The site on this DUF3223 domain-containing protein from Pseudomonadota poses a mixed chemical problem. A binder must meet a short strand with hydrogen-bonding backbone and hydroxyl groups, a helical face of alanine, tyrosine and leucine, and an acidic patch beside a proline. The binder here is a 114-residue nanobody. Every structure and binding outcome below comes from computation, and none from experiment.

Target sequence: MAKKVTVKSGTVYTTLGAAQAYFDALREGTAIEGKLSDPDRSDVLDIYHRYCQLDSWAGEVKDTVDVVAVWDNRQRGRGQYAQTKTFAVVSESGERSIFSIGKALAKIAV

Starting nanobody: DVQLQESGGGLVQAGGSLRLSCAASGSISGLDNVGWWRQAPGKEREFVARIDSSGKKFLADSVKGRFTISIDSAENTLALQMNRLKPEDTAVYYCFAVTDEIYWGQGTQVTVSS

Folding the sequences together gives this model.
């Protein structure tokens, strides 16, 4: 049986690929600095926190309230940069944490 | 490939109703998630409603209580019943379907006049 993804809204994606297709489209359809609205916002926040728990990541931002699309301009290899659109969770205090929705979905699929 | 075609858009007065339909080239009930997004001029594309693989329905907060989403398996169509329409509902409405990819229709214009 293919692994599936269930998110906070209760939405079920019967395969990892289906979940990735939806959230990739969500990310790409969100303007830079655009905020997600519910139920997509709540789903992405849930995915983020589950990913951080499963990956044992100590840098988890805890009091998240928003998701925004941002450019990830981090360096890739020897002086090369890949500008990619990514999600960032945003805390009540304005702290942001970028993460890969694709990796997060892969980690939480069951 | 899934091909999707929306119909039923048009001009309607505020407070009125419209029913959108989305015809699919393959069995719509065999798809993972199906639904509607919309995009107003100069704005981001916005989630409206979806039905997941288990038949559960999800609606954006802005349309809860006014819009209803359904599948007609016999007609192989996805429908969006829109009641108590407001000017802010004016947008192009896109049907979508998810498998291991996401497919979109070409869109149908809904215009709500005050």
């Amino acid at each position: 049986m293919a692994k599936k993804v269930t998110v906070k809204s209760g939405t079920v994606y019967t395969t990892l690929g289906a979940a990735q297709a939806y959230f990739d489209a969500l990310r790409e359809g969100t303007a830079i600095e655009g905020k997600l609205s519910d139920p997509d916002r709540s789903d992405v926040l849930d995915i983020y926190h589950r990913y951080c728990q499963l990956d044992s990541w100590a840098g988890e931002v805890k009091d998240t309230v928003d998701v925004v699309a941002v450019w990830d301009n981090r360096q890739r290899g020897r002086g090369q940069y890949a500008q990619t659109k990514t999600f960032a969770v945003v805390s009540e205090s304005g702290e942001r944490s970028i993460f890969s929705i694709g990796k997060a979905l892969a980690k939480i699929a069951v | 490939d899934v091909q999707l075609q929306e119909s039923g858009g048009g001009l309607v007065q505020a407070g009125g109703s419209l029913r959108l339909s989305c015809a699919a080239s393959g069995s719509i009930s065999g798809l993972d998630n199906v639904g509607w997004w919309r995009q107003a001029p100069g704005k981001e594309r916005e989630f409206v409603a979806r039905i997941d693989s288990s038949g559960k329905k999800f609606l954006a907060d802005s349309v809860k209580g006014r819009f209803t989403i359904s599948i007609d398996s016999a007609e192989n169509t996805l429908a969006l019943q829109m009641n108590r329409l407001k000017p802010e509902d004016t947008a192009v409405y896109y049907c979508f379907a998810v498998t291991d990819e996401i497919y979109w229709g070409q869109g149908t214009q809904v215009t709500v006049s005050s």

Numbering runs sequentially along each chain and follows no antibody scheme. Initially, the binder's CDR1 and CDR2 lie along the target segment from Ser9 to Thr14, while CDR3 and framework Trp37 cover the helical face from Ala18 to Leu26. All substitutions are in the binder, and each mutant is made from and compared with the incumbent, the best design so far.

D32Y with D100E greatly reduces predicted binding. Asp32 in CDR1 hydrogen-bonds to the side chain and backbone of target Thr14 and rests against Tyr13 and Ala18, whereas Asp100 in CDR3 only grazes the helix. The mutant cannot be placed reliably. A bulky ring replacing the carboxylate is the likelier cause, though neither substitution is tested alone.

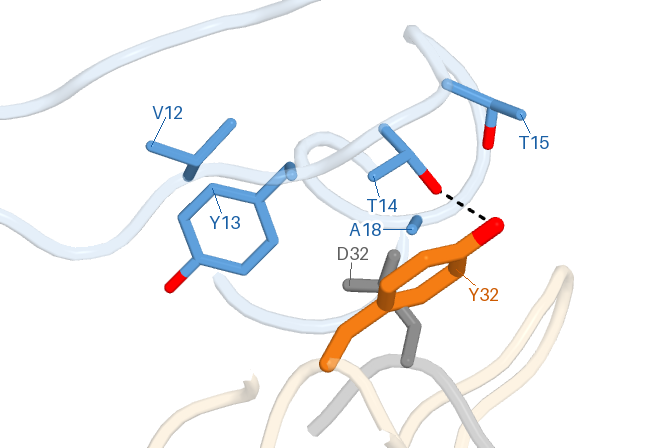
D32Y near target Tyr13, Thr14 and Ala18, with the old side chain gray, the new one orange and target residues blue. Here and below, any dashes link polar atoms that lie close in one sampled model; the text goes by what most predictions agree on, which may be fewer bonds.

D52I with F58H leaves predicted binding essentially unchanged. In CDR2, Ile52 gives up aspartate's hydrogen bond to the backbone of target Val12 and lies against Gly10 and Thr11. His58 keeps phenylalanine's contact with target Ser9 but exchanges Gly10 and Thr11 for Pro39. Gains and losses may cancel, and the starting design remains the incumbent.

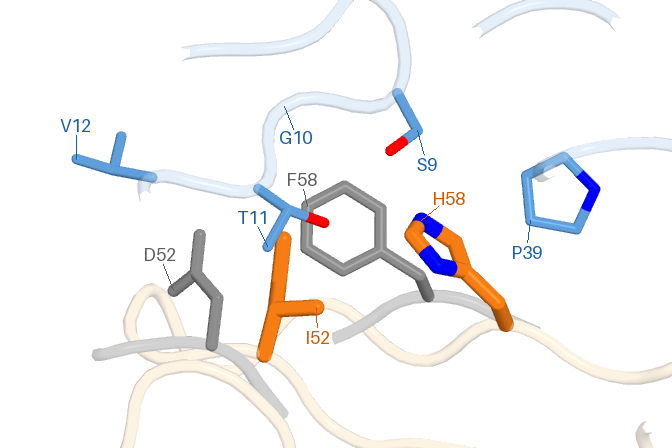
D52I and F58H beside target Ser9 to Val12 and Pro39.

D32I with R50S scores far below the incumbent. Arg50 in CDR2 hydrogen-bonds to target Thr11 and Tyr22 and forms salt bridges with Asp40 and Asp43. Serine has neither the reach nor the charge for this, and isoleucine cannot reproduce the hydrogen bonds of Asp32. No dependable complex emerges, and either loss could be responsible.

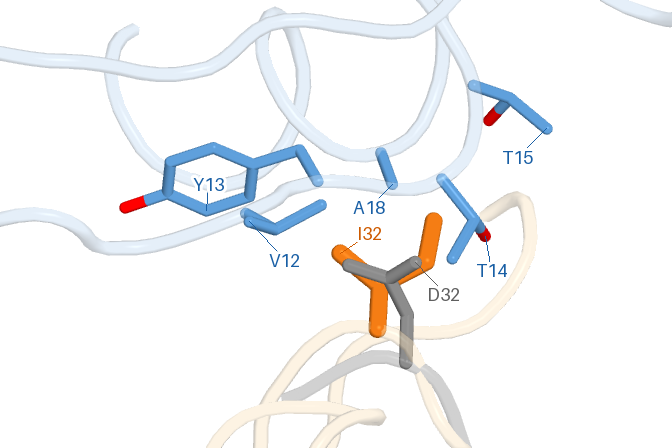
D32I laid onto the earlier design's pose, near target Tyr13, Thr14 and Ala18.

I28L with E101G improves predicted binding, and this mutant becomes the incumbent. Position 28 in CDR1 has no stable target contact with either side chain, and position 101 in CDR3 only brushes the helix near Ala21. Elsewhere, binder Asn33 trades its bond to the Val12 backbone for one to target Tyr13, and Asp52 gains a bond to Thr11. Glycine may let the loop settle differently, but the contacts offer no direct explanation.

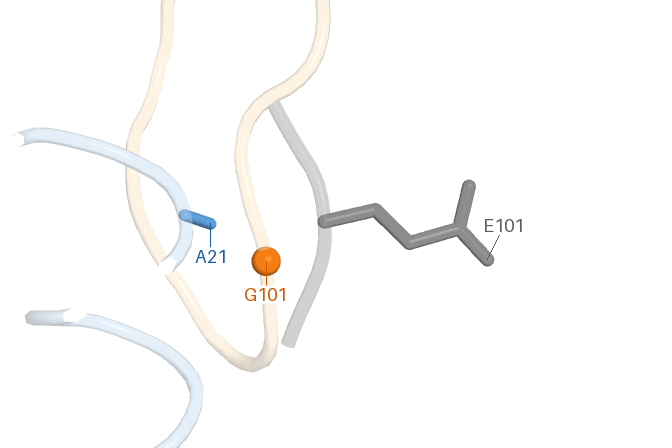
E101G beside target Ala21.

With D32Y and V98H, computed binding goes down sharply. Val98 in CDR3 sits among target Tyr13, Ala18 and Tyr22, a largely nonpolar spot that may suit a larger, polar imidazole poorly. Tyrosine again displaces the carboxylate that engages Thr14. The binding geometry is too uncertain to separate the two effects.

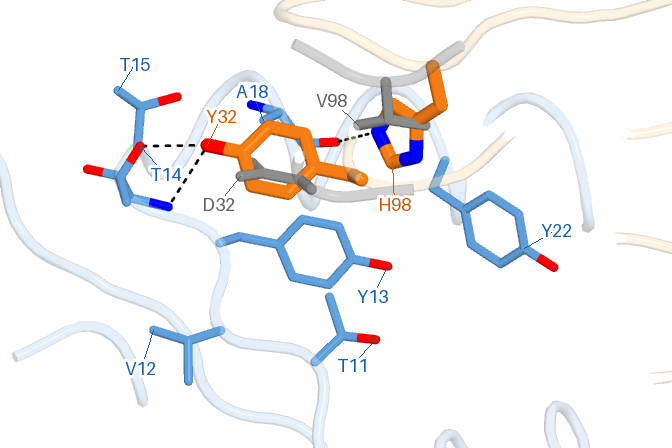
D32Y and V98H with target Tyr13, Thr14, Ala18 and Tyr22.

The T99I and I102M mutant is inferior by the score. Ile99, like threonine, only skims the target around Thr14 and Ala18. Met102 keeps isoleucine's contacts with target Ala21 and Tyr22 and adds Ala25. These contacts do not explain the decline, but they show that touching more of the helix need not help.

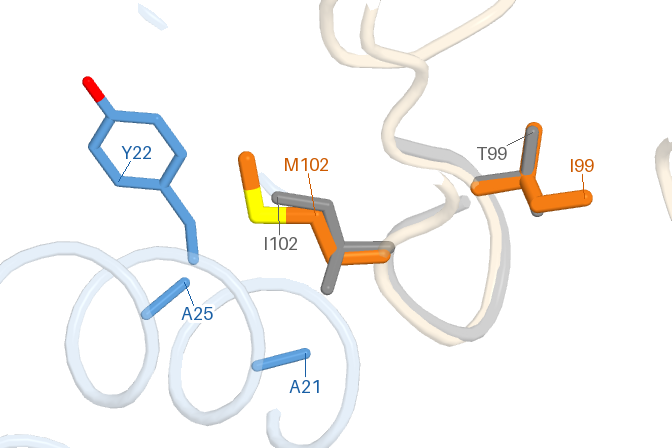
T99I and I102M with target Ala21, Tyr22 and Ala25.

R50K with G101A is expected to hurt binding. Lys50 hydrogen-bonds to target Tyr13 but loses arginine's bond to Thr11 and its salt bridge to Asp43, while Ala101 hardly reaches Ala21. Binder Asn33 and Asp52 also lose hydrogen bonds. Positive charge alone may be insufficient at position 50, since lysine lacks the broad, multiply donating guanidinium group, although the alanine may contribute.

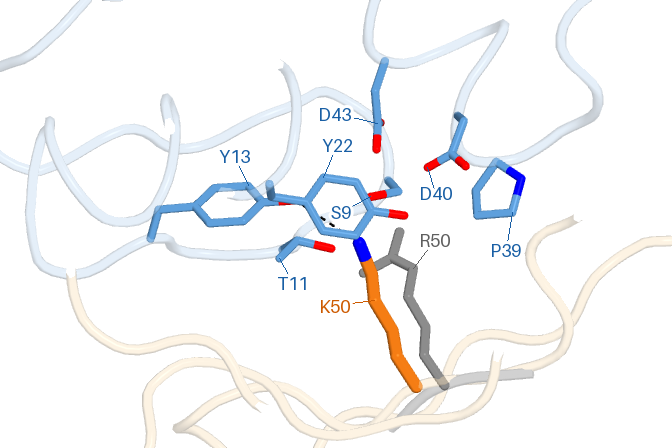
R50K among target Thr11, Tyr13, Tyr22, Asp40 and Asp43.

D32S with F58Y lowers predicted binding by a large margin. Ser32 bonds to the backbone of target Val12 and stays against Tyr13, but both bonds to Thr14 disappear. Tyr58 touches Ser9 and Pro39 just as phenylalanine does. Framework contacts shift too, with binder Trp37 leaving Tyr22 and Phe47 leaving Pro39, which suggests that the disturbance extends beyond CDR1.

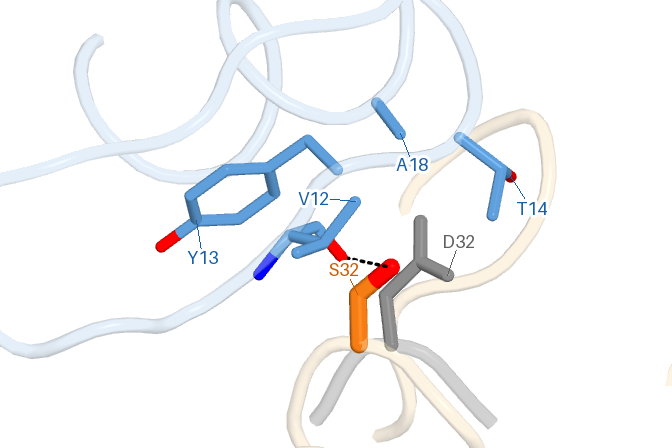
D32S beside target Val12, Tyr13 and Thr14.

N33L with D100R scores far above the incumbent and replaces it. Asn33 in CDR1 hydrogen-bonds to target Tyr13, whereas Leu33 rests on Tyr22, whose ring suits a hydrocarbon neighbor. Arg100 stays peripheral, like the aspartate before it. Binder Arg45 gains a bond to the Ala25 backbone and Arg50 one to Tyr22, while bonds to Thr11 are lost. Better burial of Tyr22 is a plausible cause, but the charge reversal may share the credit.

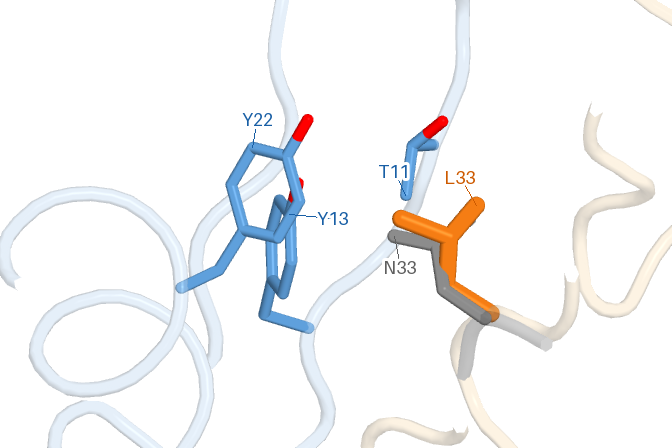
N33L with target Thr11, Tyr13 and Tyr22.

Predicted binding falls steeply with F96A and V98A. Both original CDR3 side chains lie against target Tyr22, and Val98 also meets Tyr13 and Ala18. Cutting them to methyl groups presumably hollows out this hydrophobic cluster, and the mutant finds no convincing orientation.

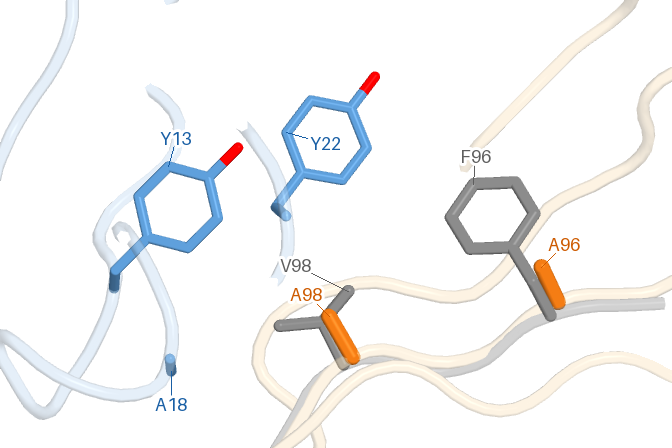
F96A and V98A facing target Tyr13, Ala18 and Tyr22.

R50Y with K56Q is far inferior by the score. In the incumbent, Arg50 bonds to target Tyr22, leans on Pro39 and pairs with Asp40 and Asp43, while Lys56 bonds to the Ser9 backbone. The mutant, which cannot be positioned with confidence, loses two positive charges. Glutamine can still donate a hydrogen bond, but tyrosine cannot supply the salt bridges.

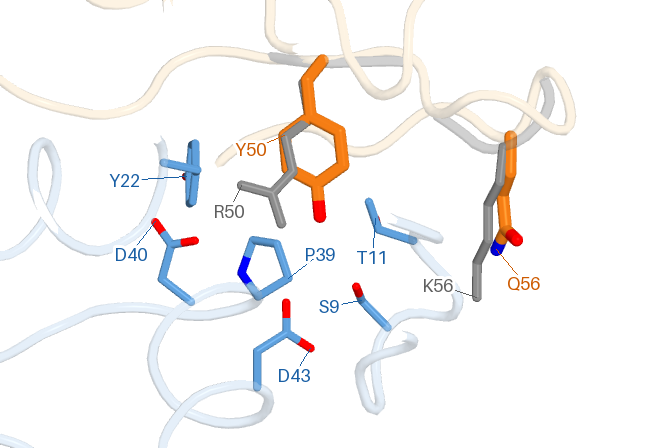
R50Y and K56Q laid onto the earlier design's pose, with target Ser9, Tyr22, Pro39, Asp40 and Asp43.

L31M with D52L raises computed binding, and both substitutions are carried forward. Position 31 makes no lasting target contact before or after. Leu52 covers target Gly10 and Thr11, where aspartate meets only Thr11. Binder Asp32 adds contact with Val12, and Arg50 loses its salt bridge to Asp43. A nonpolar cover may suit this strand, though Ile52 makes the same contacts without net gain in its own pairing, and Met31 could act indirectly.

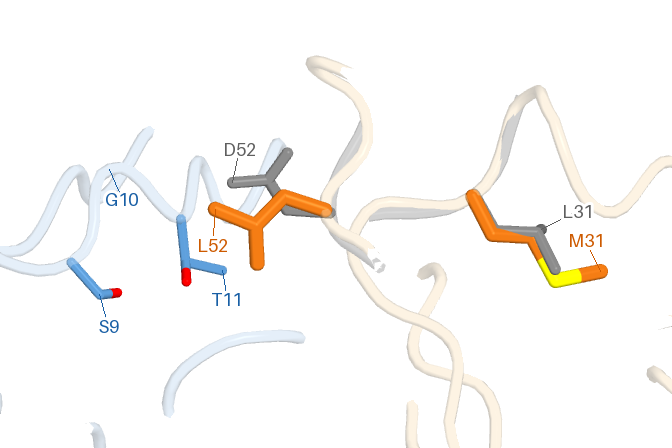
L31M and D52L with target Ser9, Gly10 and Thr11.

L33N with R50Y is expected to hurt binding severely. The reversion takes leucine away from target Tyr22, and tyrosine removes the salt bridge to Asp40. No reliable complex is obtained. Because earlier designs dock with Asn33, suspicion falls mainly on Tyr50.

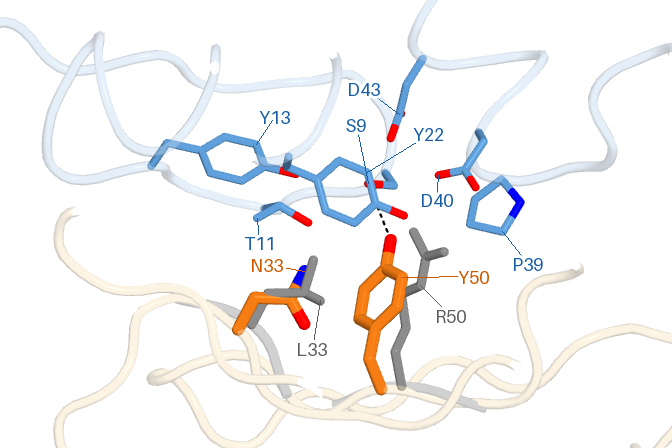
L33N and R50Y near target Tyr13, Tyr22, Pro39 and Asp40.

For D32E with G101N, predicted binding is much reduced. Glu32 keeps both hydrogen bonds to target Thr14 but loses contact with Val12, and Asn101 is as marginal to the helix as glycine. Binder Phe96 also leaves Tyr22. Keeping the bonds is evidently not enough. The extra methylene may disturb the fit, or CDR3 may need the flexibility of glycine.

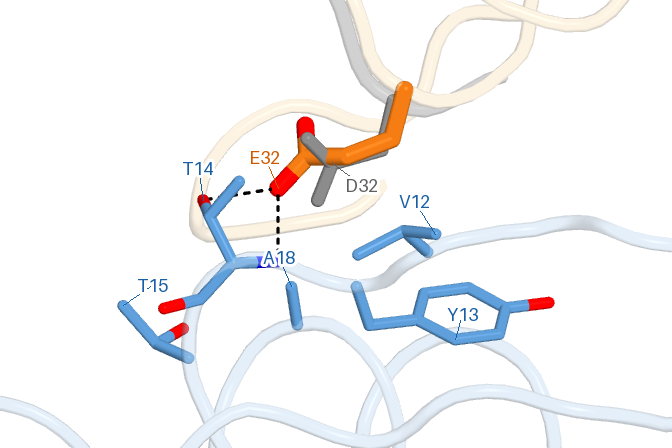
D32E beside target Val12, Tyr13 and Thr14.

The R50Y and F58M mutant scores far below the incumbent. It removes the cation facing target Asp40 and replaces the ring lying on Ser9 and Pro39 with a flexible chain. Like the other Tyr50 mutants, it has no trustworthy binding geometry, so little can be inferred about methionine.

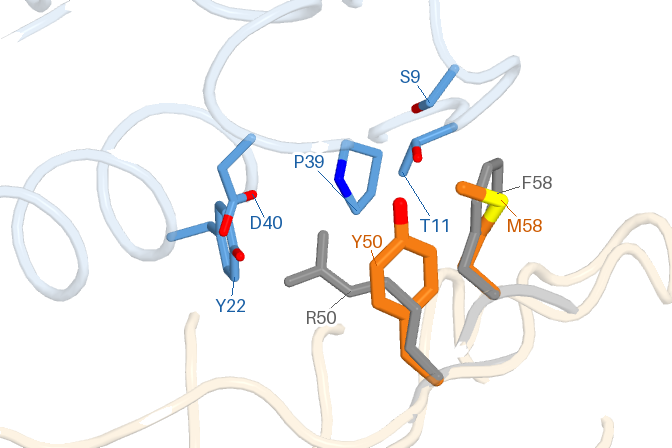
R50Y and F58M laid onto the earlier design's pose, with target Ser9, Tyr22, Pro39 and Asp40.

Computed binding drops heavily with R50N and L52V. Val52 preserves leucine's contacts with target Gly10 and Thr11, but the short, neutral Asn50 merely grazes Pro39 and bonds to neither Tyr22 nor Asp40. Binder Lys56 also loses its bond to Ser9. The missing arginine is the more likely cause.

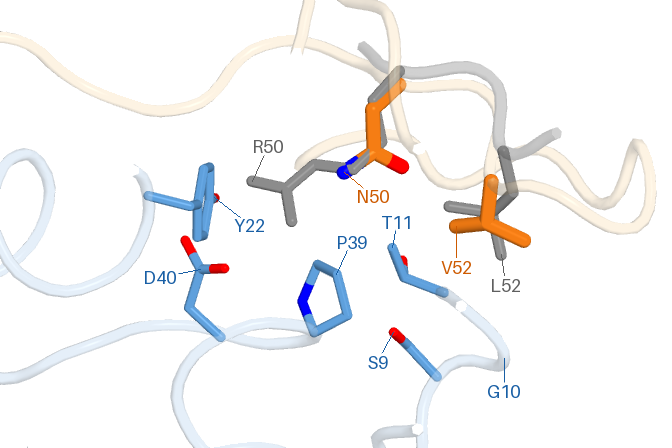
R50N and L52V with target Gly10, Thr11, Tyr22, Pro39 and Asp40.

L33V with R50H is inferior by a wide margin in the score. The shorter Val33 touches target Tyr13 instead of Tyr22, and His50, probably mostly uncharged, makes only glancing contact with Tyr22, Pro39 and Asp40. Both substitutions thus withdraw from Tyr22, and the salt bridge is lost as well.

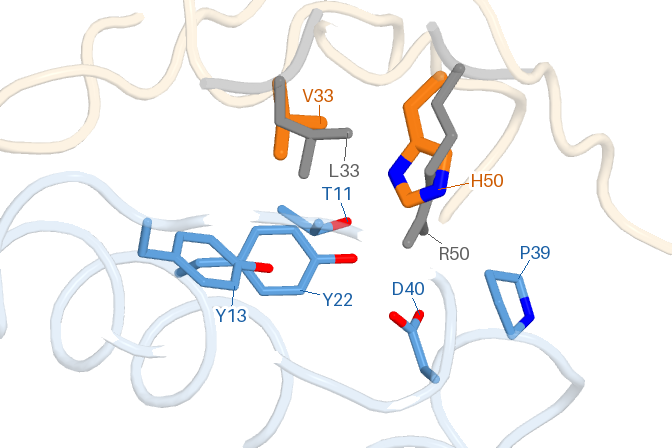
L33V and R50H among target Tyr13, Tyr22, Pro39 and Asp40.

The best design overall carries I28L, L31M, N33L, D52L, D100R and E101G. Its modelled interface is confident, and its predicted binding is far above that of the start.

Final nanobody: DVQLQESGGGLVQAGGSLRLSCAASGSLSGMDLVGWWRQAPGKEREFVARILSSGKKFLADSVKGRFTISIDSAENTLALQMNRLKPEDTAVYYCFAVTRGIYWGQGTQVTVSS

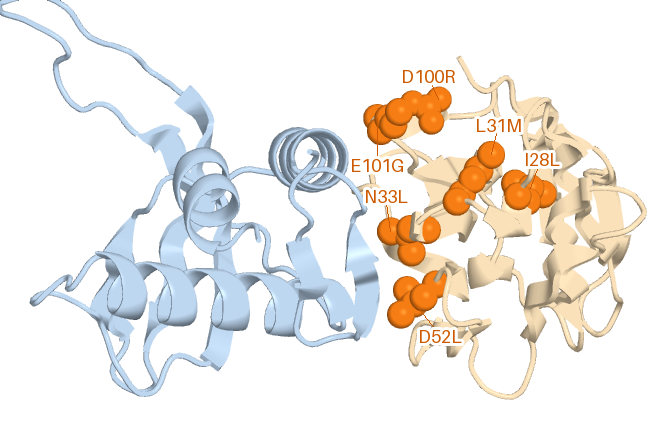
The final complex, with the target pale blue, the binder pale orange and side chains that differ from the start as orange spheres.

The predictions favor a binder that surrounds target Tyr22 with nonpolar side chains and holds a polar anchor on either side, though paired substitutions leave individual credit inferred. Leu33, Phe96, Val98 and Ile102 form the hydrophobic cluster. One anchor is Asp32, a short carboxylate bonded to target Thr14. The other is Arg50, long and cationic, which bonds to Tyr22 and pairs with Asp40. Around them, Leu52 covers target Gly10 and Thr11, Lys56 bonds to Ser9, Phe47 and Phe58 meet Pro39, and Trp37 meets Leu26. The favored design also has arginine at 100 and glycine at 101, at the edge of the helical face.

The predictions argue against replacing Asp32 or Arg50, even with glutamate or lysine, since every mutant that does so scores lower. They also disfavor shrinking or adding polarity to the side chains around Tyr22.